A minibinder against the UPF0235 protein DEP45_04715

An arginine in a loop of the UPF0235 protein DEP45_04715, from the Terrabacteria group, offered a binder several kinds of contact at once: a positive charge, hydrogen-bond donors and a long stem to pack against. Nearby lay proline-rich loops and strands bearing both basic and hydrophobic side chains. An 84-residue helical minibinder was varied against this site, and each design was compared with the incumbent, the best design up to that point. All structures and binding effects described here came from calculation, and none from experiment.

Target sequence: MAVVAAVKIPLKVIPGAPKDEIVGWRGEDLTVKITAPPVEGRANEHVRRYLAEVFGVSPADVTLLTGETSRRKTVQISGLSAAEAQERLRPHLS

Starting binder: SIEREFEREFELVERLEGEDAEWLRDFLRRVRNAPAPFRRMGLRLFRRSRAAAERGRDPSDAMDDFWPSDEEAYAFDRALARAR

This is the structural model for those sequences.
């Protein structure tokens, strides 16, 4: 049976920022700024699209697992191992 | 009074230039128009955001660790987004 790669990433999301940005790891969470406000699901949708761009996957591959109404969220990225995700994140951390 | 504090902050932020200035003006306006429970703390956060911008930093950096809980942070984010 083939194993489908996926990685879970704990996030802290700061909405309404001037620009989208990967701030970096703050403790256990990846801190991310987004421009979208937390209204009518716009922040959550924006997070999925932005992380899809960062990790080089389709938005369909980014699933919000927890934290729909919280700055603290967990997303799952399908189709990437943890090692692959770390490599794709690295240029954004410098 | 808090109203006088807002007037002073509006006077200061109107003199700012650049991309962060528009963000700060919008932020202050939304804080002023937010529900009453958020105004004092929102003004404190605004001052930290303005101070960050004055030092050449992203004004949203101040939002990272300001609130004592995620629940309070999210409630404020929602209130600010809905304020005009």
């Amino acid at each position: 049976m083939a194993v489908v790669a996926a990685v879970k990433i704990p996030l802290k999301v700061i909405p309404g920022a001037p620009k989208d940005e990967i701030v970096g790891w703050r403790g256990e969470d990846l801190t991310v700024k987004i421009t979208a406000p937390p209204v009518e699901g716009r922040a959550n949708e924006h997070v999925r699209r932005y992380l899809a761009e960062v990790f080089g996957v389709s938005p369909a591959d980014v699933t919000l697992l927890t934290g729909e109404t919280s700055r603290r969220k967990t997303v799952q990225i399908s189709g990437l191992s943890a090692a692959e995700a770390q490599e794709r994140l690295r240029p954004h951390l410098s | 009074s808090i109203e006088r504090e807002f007037e002073r902050e509006f006077e200061l932020v109107e003199r700012l230039e650049g991309e962060d200035a528009e963000w700060l003006r919008d932020f202050l306006r939304r804080v002023r128009n937010a529900p009453a429970p958020f105004r004092r703390m929102g003004l404190r956060l605004f001052r930290r955001s303005r101070a960050a911008a004055e030092r050449g930093r992203d004004p949203s950096d101040a939002m990272d660790d300001f609130w004592p809980s995620d629940e309070e942070a999210y409630a404020f984010d929602r209130a600010l987004a809905r304020a005009r």

In the starting model, that arginine, Arg71, met the binder's fourth and fifth helices. The fourth helix lay against the strands carrying the target's Ile14 and Lys33, while the fifth reached the loop around the target's Pro38.

The first design carried D70Y. Asp70, in the binder's fifth helix, had packed against the target's Arg72 and formed a salt bridge with it. The result was a large predicted loss, and the variant could not be placed on the target with confidence. Tyrosine probably cost the binder a charge pair while adding a ring that was hard to accommodate.

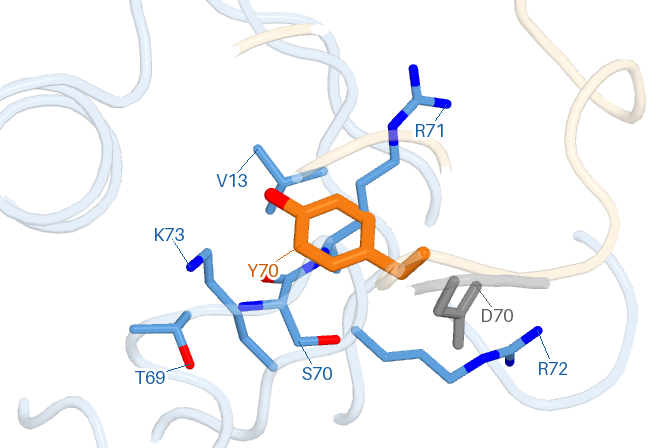
D70Y overlaid on the earlier pose near the target's Ser70, Arg71 and Arg72, with the old side chain gray, the new one orange and target residues blue. Only one of the repeated predictions is pictured each time, with dashes for its possible hydrogen bonds; the text counts only contacts that most of the models share.

W23L altered the binder's second helix, where Trp23 had rested on the target's Pro18 and hydrogen-bonded to the backbone of Gly16. This design was predicted to bind far worse, and no reliable pose emerged. Leucine is hydrophobic too, but it lacks both the indole NH and the flat face that stacks well on proline, and either may have mattered.

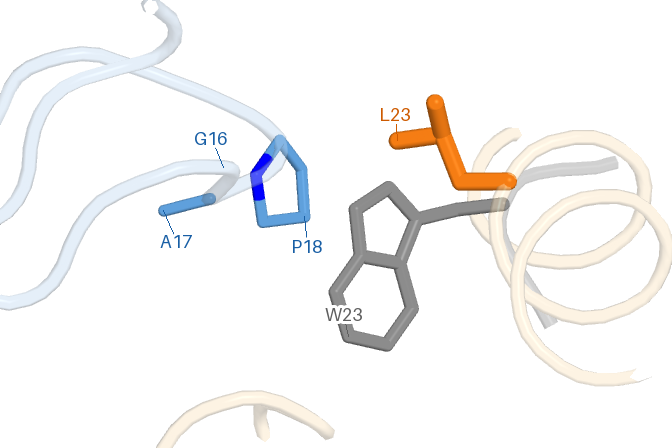
W23L overlaid on the earlier pose, with the target's Gly16, Ala17 and Pro18.

A73V enlarged a fifth-helix alanine that had packed against the target's Arg71. It came out far behind in the prediction, with its placement uncertain. A plausible reading is that the helix approached Arg71 too closely to admit a branched side chain.

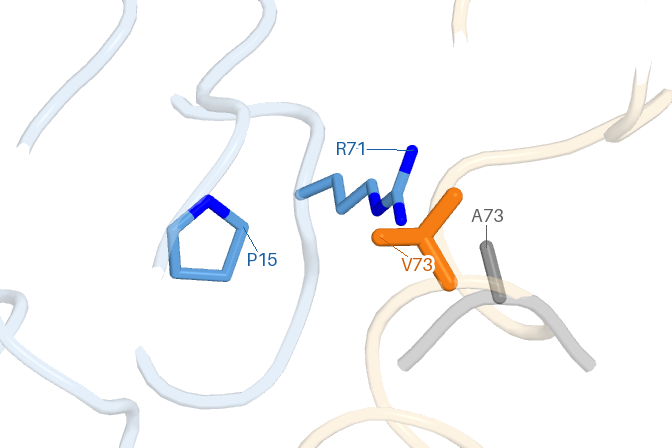
A73V overlaid on the earlier pose, with the target's Pro15 and Arg71.

D64G removed a side chain from the fourth helix. Asp64 had lain against the target's Ile14, formed salt bridges with Lys12 and Arg26, and made a hydrogen bond to Lys12 involving the backbone. The variant was expected to be a much weaker binder and had no trustworthy pose. Glycine leaves nothing to cover Ile14 and tends to loosen a helix, and either effect could account for the loss.

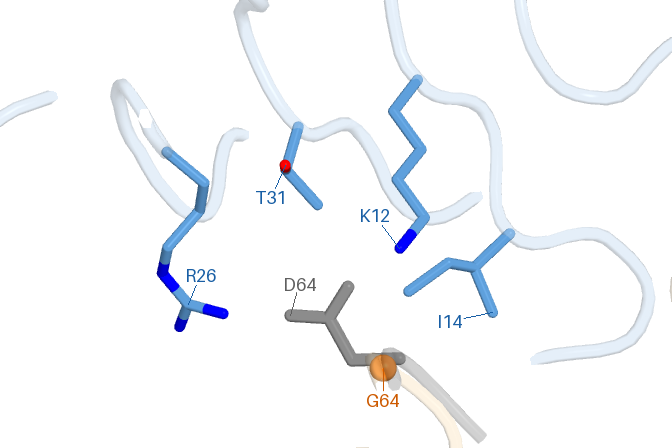
D64G overlaid on the earlier pose, with the target's Lys12, Ile14, Arg26 and Thr31.

In the same helix, S60D replaced a serine that had touched the target's Ala17 and hydrogen-bonded to Lys33. A large predicted loss followed, and the binding geometry was left unresolved. An acid might seem to suit a lysine, but the binder's Asp58 and Asp61 already paired with Lys33, so another carboxylate may have crowded the spot in both size and charge.

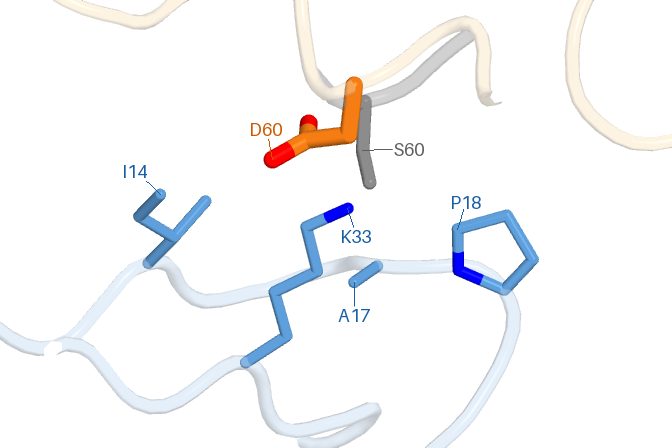
S60D overlaid on the earlier pose, with the target's Ile14, Ala17, Pro18 and Lys33.

D77A shortened a fifth-helix residue that had formed a salt bridge with the target's Arg71 and packed against Pro15 and Pro38. The design was predicted to bind much worse, and the model gave it no dependable position. Alanine probably left Arg71 in the interface without its counter-charge.

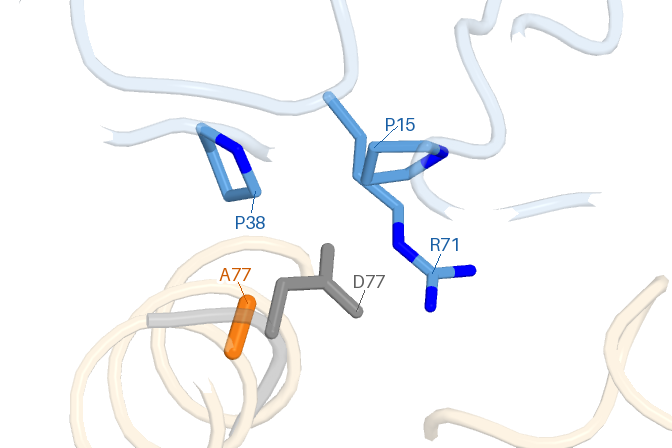
D77A overlaid on the earlier pose, with the target's Pro15, Pro38 and Arg71.

S60E returned to the serine beside the target's Ala17 and Lys33, this time with a longer acid. It fell far behind in the prediction, again without a credible pose. Extra reach did not help, which suggested that the position offered little room or little use for more negative charge.

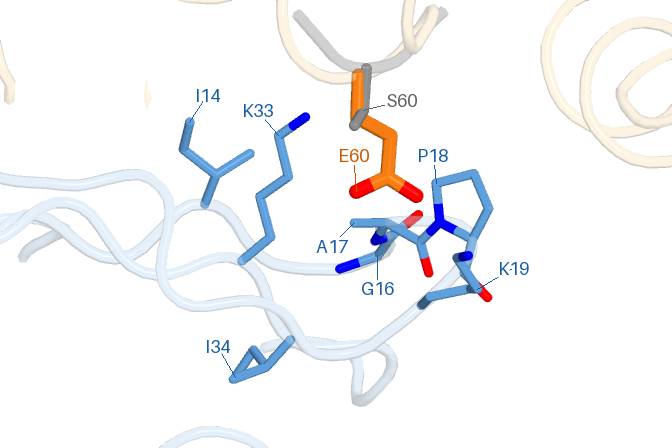
S60E overlaid on the earlier pose, with target residues including Ala17, Pro18, Lys19 and Lys33.

A81R changed a residue late in the fifth helix that had only grazed the target's Pro37, Pro38 and Val39. The predicted loss was large, and no convincing complex formed in the model. So light a contact explains little, although a long charged side chain may have fitted poorly against that nonpolar loop.

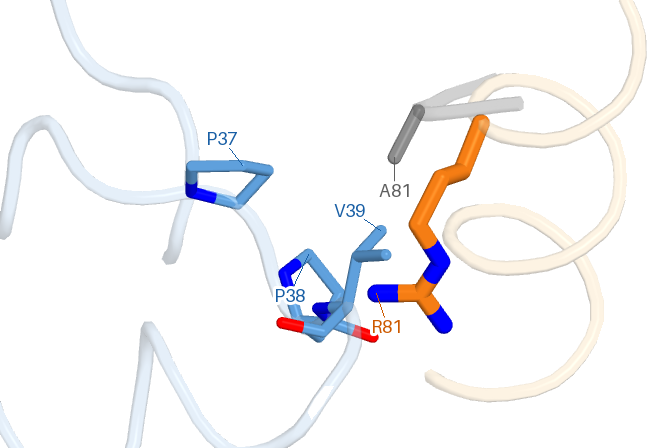
A81R overlaid on the earlier pose, with the target's Pro37, Pro38 and Val39.

D77F put an aromatic ring in place of the aspartate that paired with the target's Arg71 and touched Pro15 and Pro38. This design was expected to be a far weaker binder, and its pose was doubtful. Phenylalanine can in principle stack on proline or arginine, but the losses with both a small and a large nonpolar residue pointed to a need for the charge.

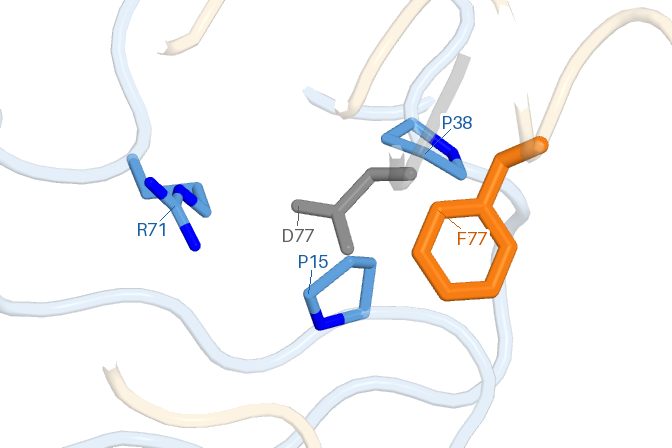
D77F with the target's Pro15, Pro38 and Arg71.

D70N exchanged the aspartate that had paired with the target's Arg72 for its neutral amide. The variant was predicted to bind worse, though by less than the tyrosine variant, and it too lacked a reliable placement. Because asparagine keeps nearly the same shape, the negative charge itself appeared to contribute.

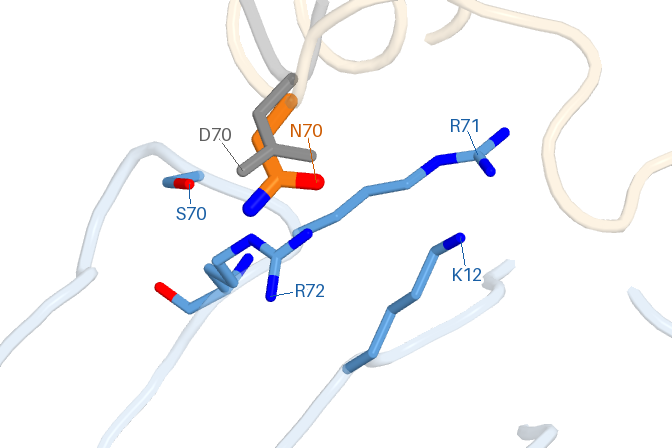
D70N overlaid on the earlier pose, with the target's Lys12, Ser70, Arg71 and Arg72.

S60W set the largest side chain where serine had touched the target's Ala17 and hydrogen-bonded to Lys33. It came out behind in the prediction, less severely than the acids, and could not be positioned with any certainty. All three replacements were larger than serine and lacked its hydroxyl, so a small polar group probably fitted best, with added negative charge perhaps a further penalty.

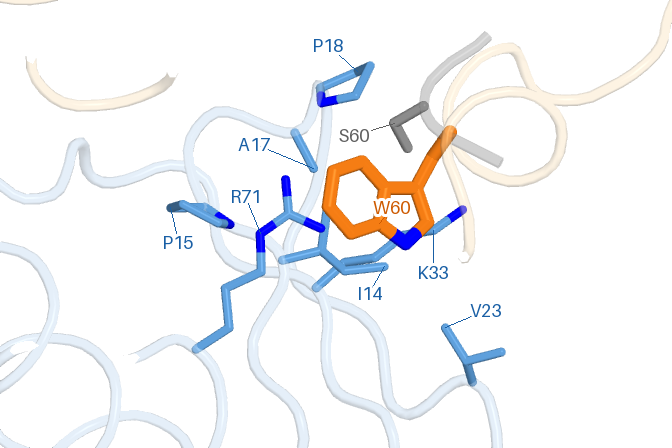
S60W overlaid on the earlier pose, with target residues including Ile14, Ala17, Val23 and Lys33.

L16A trimmed a leucine in a binder loop that had made no persistent contact with the target. The outcome was a predicted gain, and this design became the incumbent. Ala16 also stayed clear of the target, but elsewhere the binder's Asp58 now packed against the target's Pro18. The contacts do not really explain the gain, which may have come from a small adjustment within the binder's fold.

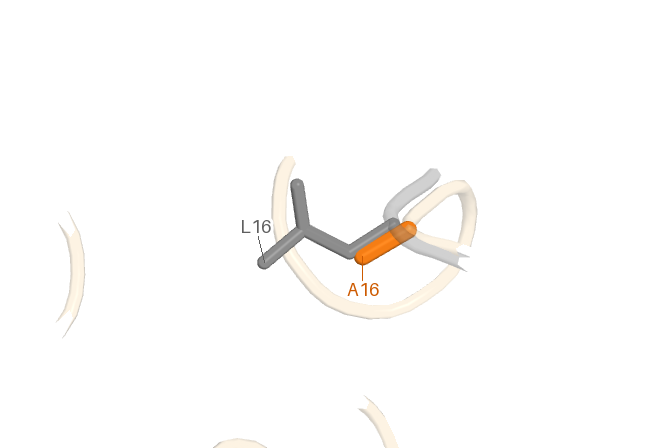
L16A, with no target residue near enough to be drawn.

With Ala16 retained, R78A shortened a fifth-helix arginine that had packed on the target's Pro38 and, in this incumbent, hydrogen-bonded to its backbone. The design was predicted to bind far worse, and its place on the target became uncertain. A methyl group was probably too small to maintain the packing that the arginine's stem had supplied.

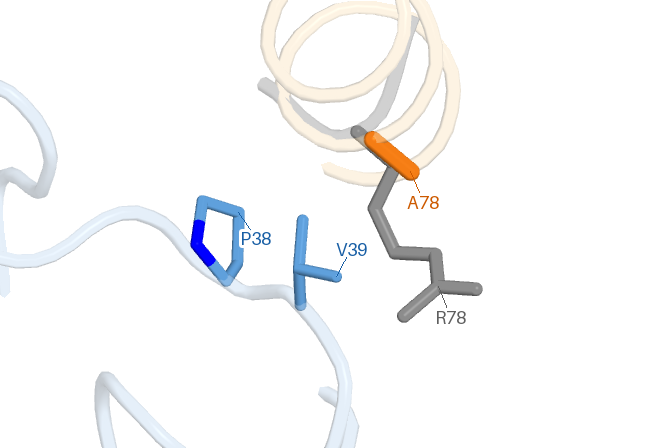
R78A with the target's Pro38 and Val39.

D64L introduced a hydrophobic side chain where the incumbent's aspartate lay on the target's Ile14 and formed salt bridges with Lys12 and Arg26. It came out far ahead in the prediction, and the new incumbent carried both L16A and D64L. Leu64 packed against the target's Ile14, Val23 and Arg26. The neighbouring acids also changed partners: the binder's Asp65 moved from Lys12 to Arg26, and Asp70 left Arg72 for Lys12. Leucine probably covered a nonpolar patch that aspartate had suited poorly, while both basic residues released by Asp64 still had an acid to pair with.

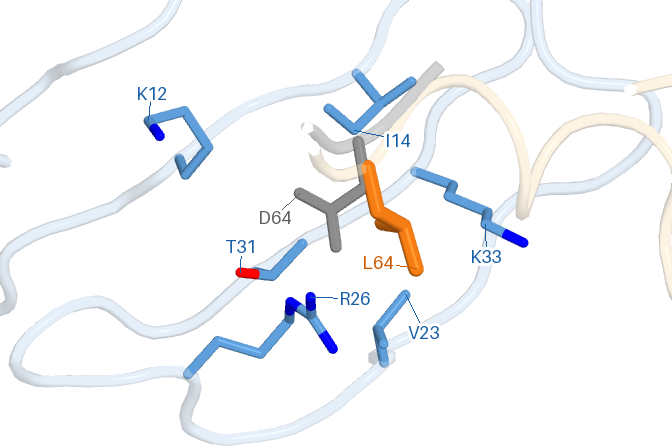
D64L with target residues including Lys12, Ile14, Val23 and Arg26.

D77F was then tried on this new background, where Asp77 touched the target's Pro15 and still paired with Arg71. Once more there was a large predicted loss, with no dependable pose. Better packing at position 64 apparently could not make up for the missing salt bridge.

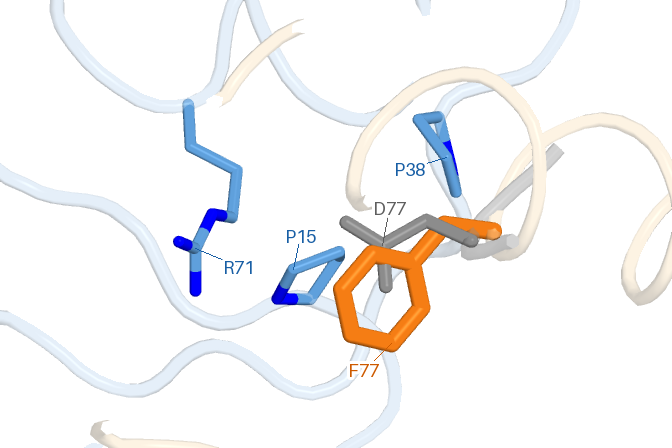
D77F in the Leu64 background, with the target's Pro15, Pro38 and Arg71.

M63V changed a fourth-helix methionine that had packed on the target's Ile14 and made a hydrogen bond to Arg71 involving the backbone. The variant was expected to be a weaker binder. Val63 still touched Ile14, but the hydrogen bond was gone, and the binder's Asp70 regained its salt bridge with Arg72 without offsetting the loss. Valine is shorter and branches close to the main chain, so it may have disturbed the local geometry that the hydrogen bond required.

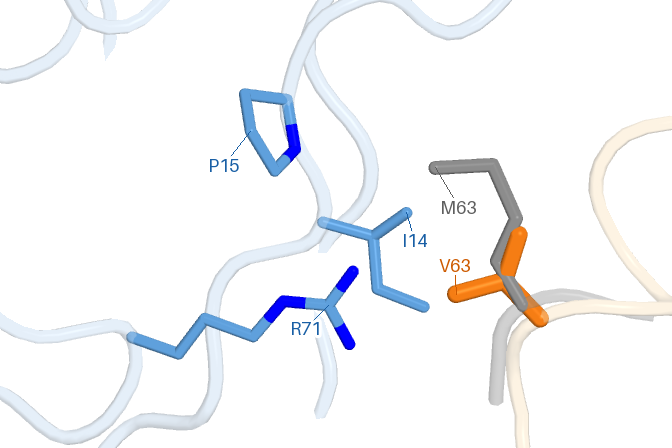
M63V with the target's Ile14, Pro15 and Arg71.

D58G altered the loop just before the fourth helix. Asp58 had packed on the target's Pro18 and formed a salt bridge with Lys33, while lying near the like charge of Glu21. The design came out far behind in the prediction. Gly58 kept no lasting contact with the target, and the binder shifted its pose. Any relief of repulsion from Glu21 was probably outweighed by the lost contacts and a more flexible loop.

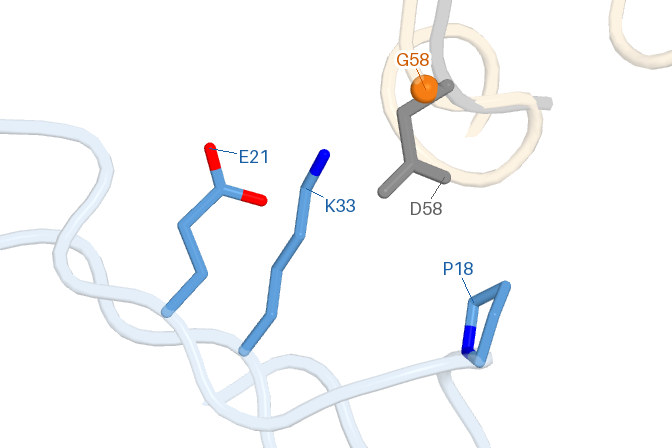
D58G with the target's Pro18, Glu21 and Lys33.

R78V placed a compact, branched side chain where the incumbent's arginine packed on the target's Pro38. This design was predicted to bind better and became the incumbent, adding R78V to the two earlier substitutions. Val78 kept the contact with Pro38. Taken with the alanine result, which came from an earlier background, this suggested that the position needed enough nonpolar bulk to meet the proline and could do without a positive charge.

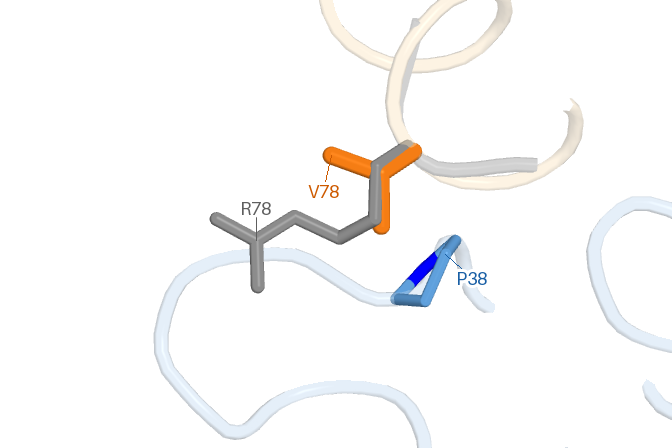
R78V with the target's Pro38.

L64H substituted a polar ring for the leucine that, in this incumbent, packed on the target's Ile14 and Arg26. The result was a predicted loss, so leucine stayed. His64 touched both of those residues and reached Val23 and Lys33 as well. The wider contact brought no benefit, probably because imidazole matched the nonpolar patch less well and offered no negative charge to the basic residues around it.

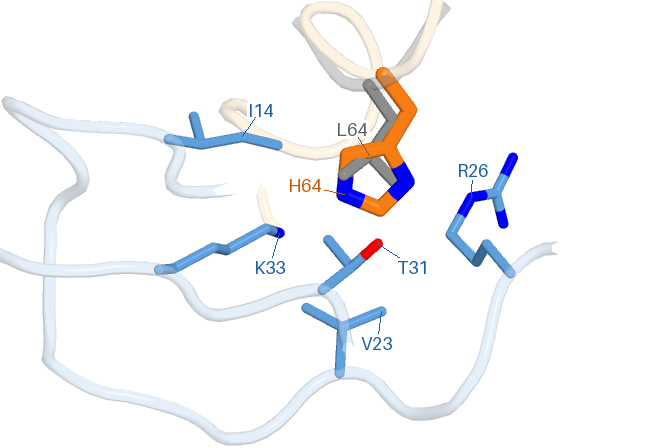
L64H with target residues including Ile14, Val23, Arg26 and Lys33.

The best design overall combined L16A, D64L and R78V. It was predicted to bind far better than the starting design, and its interface was modelled with confidence.

Final binder: SIEREFEREFELVERAEGEDAEWLRDFLRRVRNAPAPFRRMGLRLFRRSRAAAERGRDPSDAMLDFWPSDEEAYAFDVALARAR

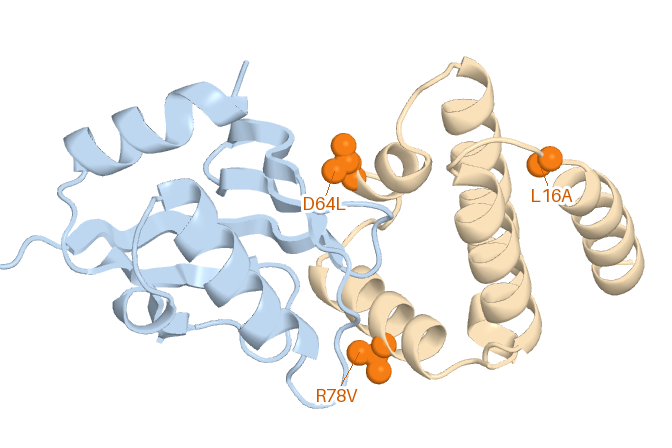
The whole final complex, with the target pale blue, the binder pale orange and the side chains that differ from the start shown as orange spheres.

Taken together, the predictions favored a binder that covered the target's nonpolar patches and supplied acids to the basic residues around them. On the strand surface, they favored leucine at binder position 64 and methionine at 63, both against the target's Ile14. On the loops, they favored tryptophan at 23 for the target's Gly16 and Pro18, and valine at 78 for Pro38. The preferred acids were the binder's Asp77 opposite Arg71, Asp70 opposite Lys12 and Arg72, and Asp58 opposite Lys33. The binder's Asp61, Asp65 and Tyr74 also contacted the target in the final model but were never varied.

Small side chains were preferred at binder positions 60, 73 and 81: serine beside the target's Lys33, and alanines beside Arg71 and Pro38. Alanine was also favored at 16, away from the interface, for reasons that remained unclear. The predictions argued against enlarging those small interface residues, removing the charge at 58, 70 or 77, and cutting 64 back to glycine or 78 to alanine. They also argued against adding an acid simply because a lysine or arginine was near, since the one large predicted gain came from replacing a salt-bridging aspartate with a leucine suited to the surface beneath it.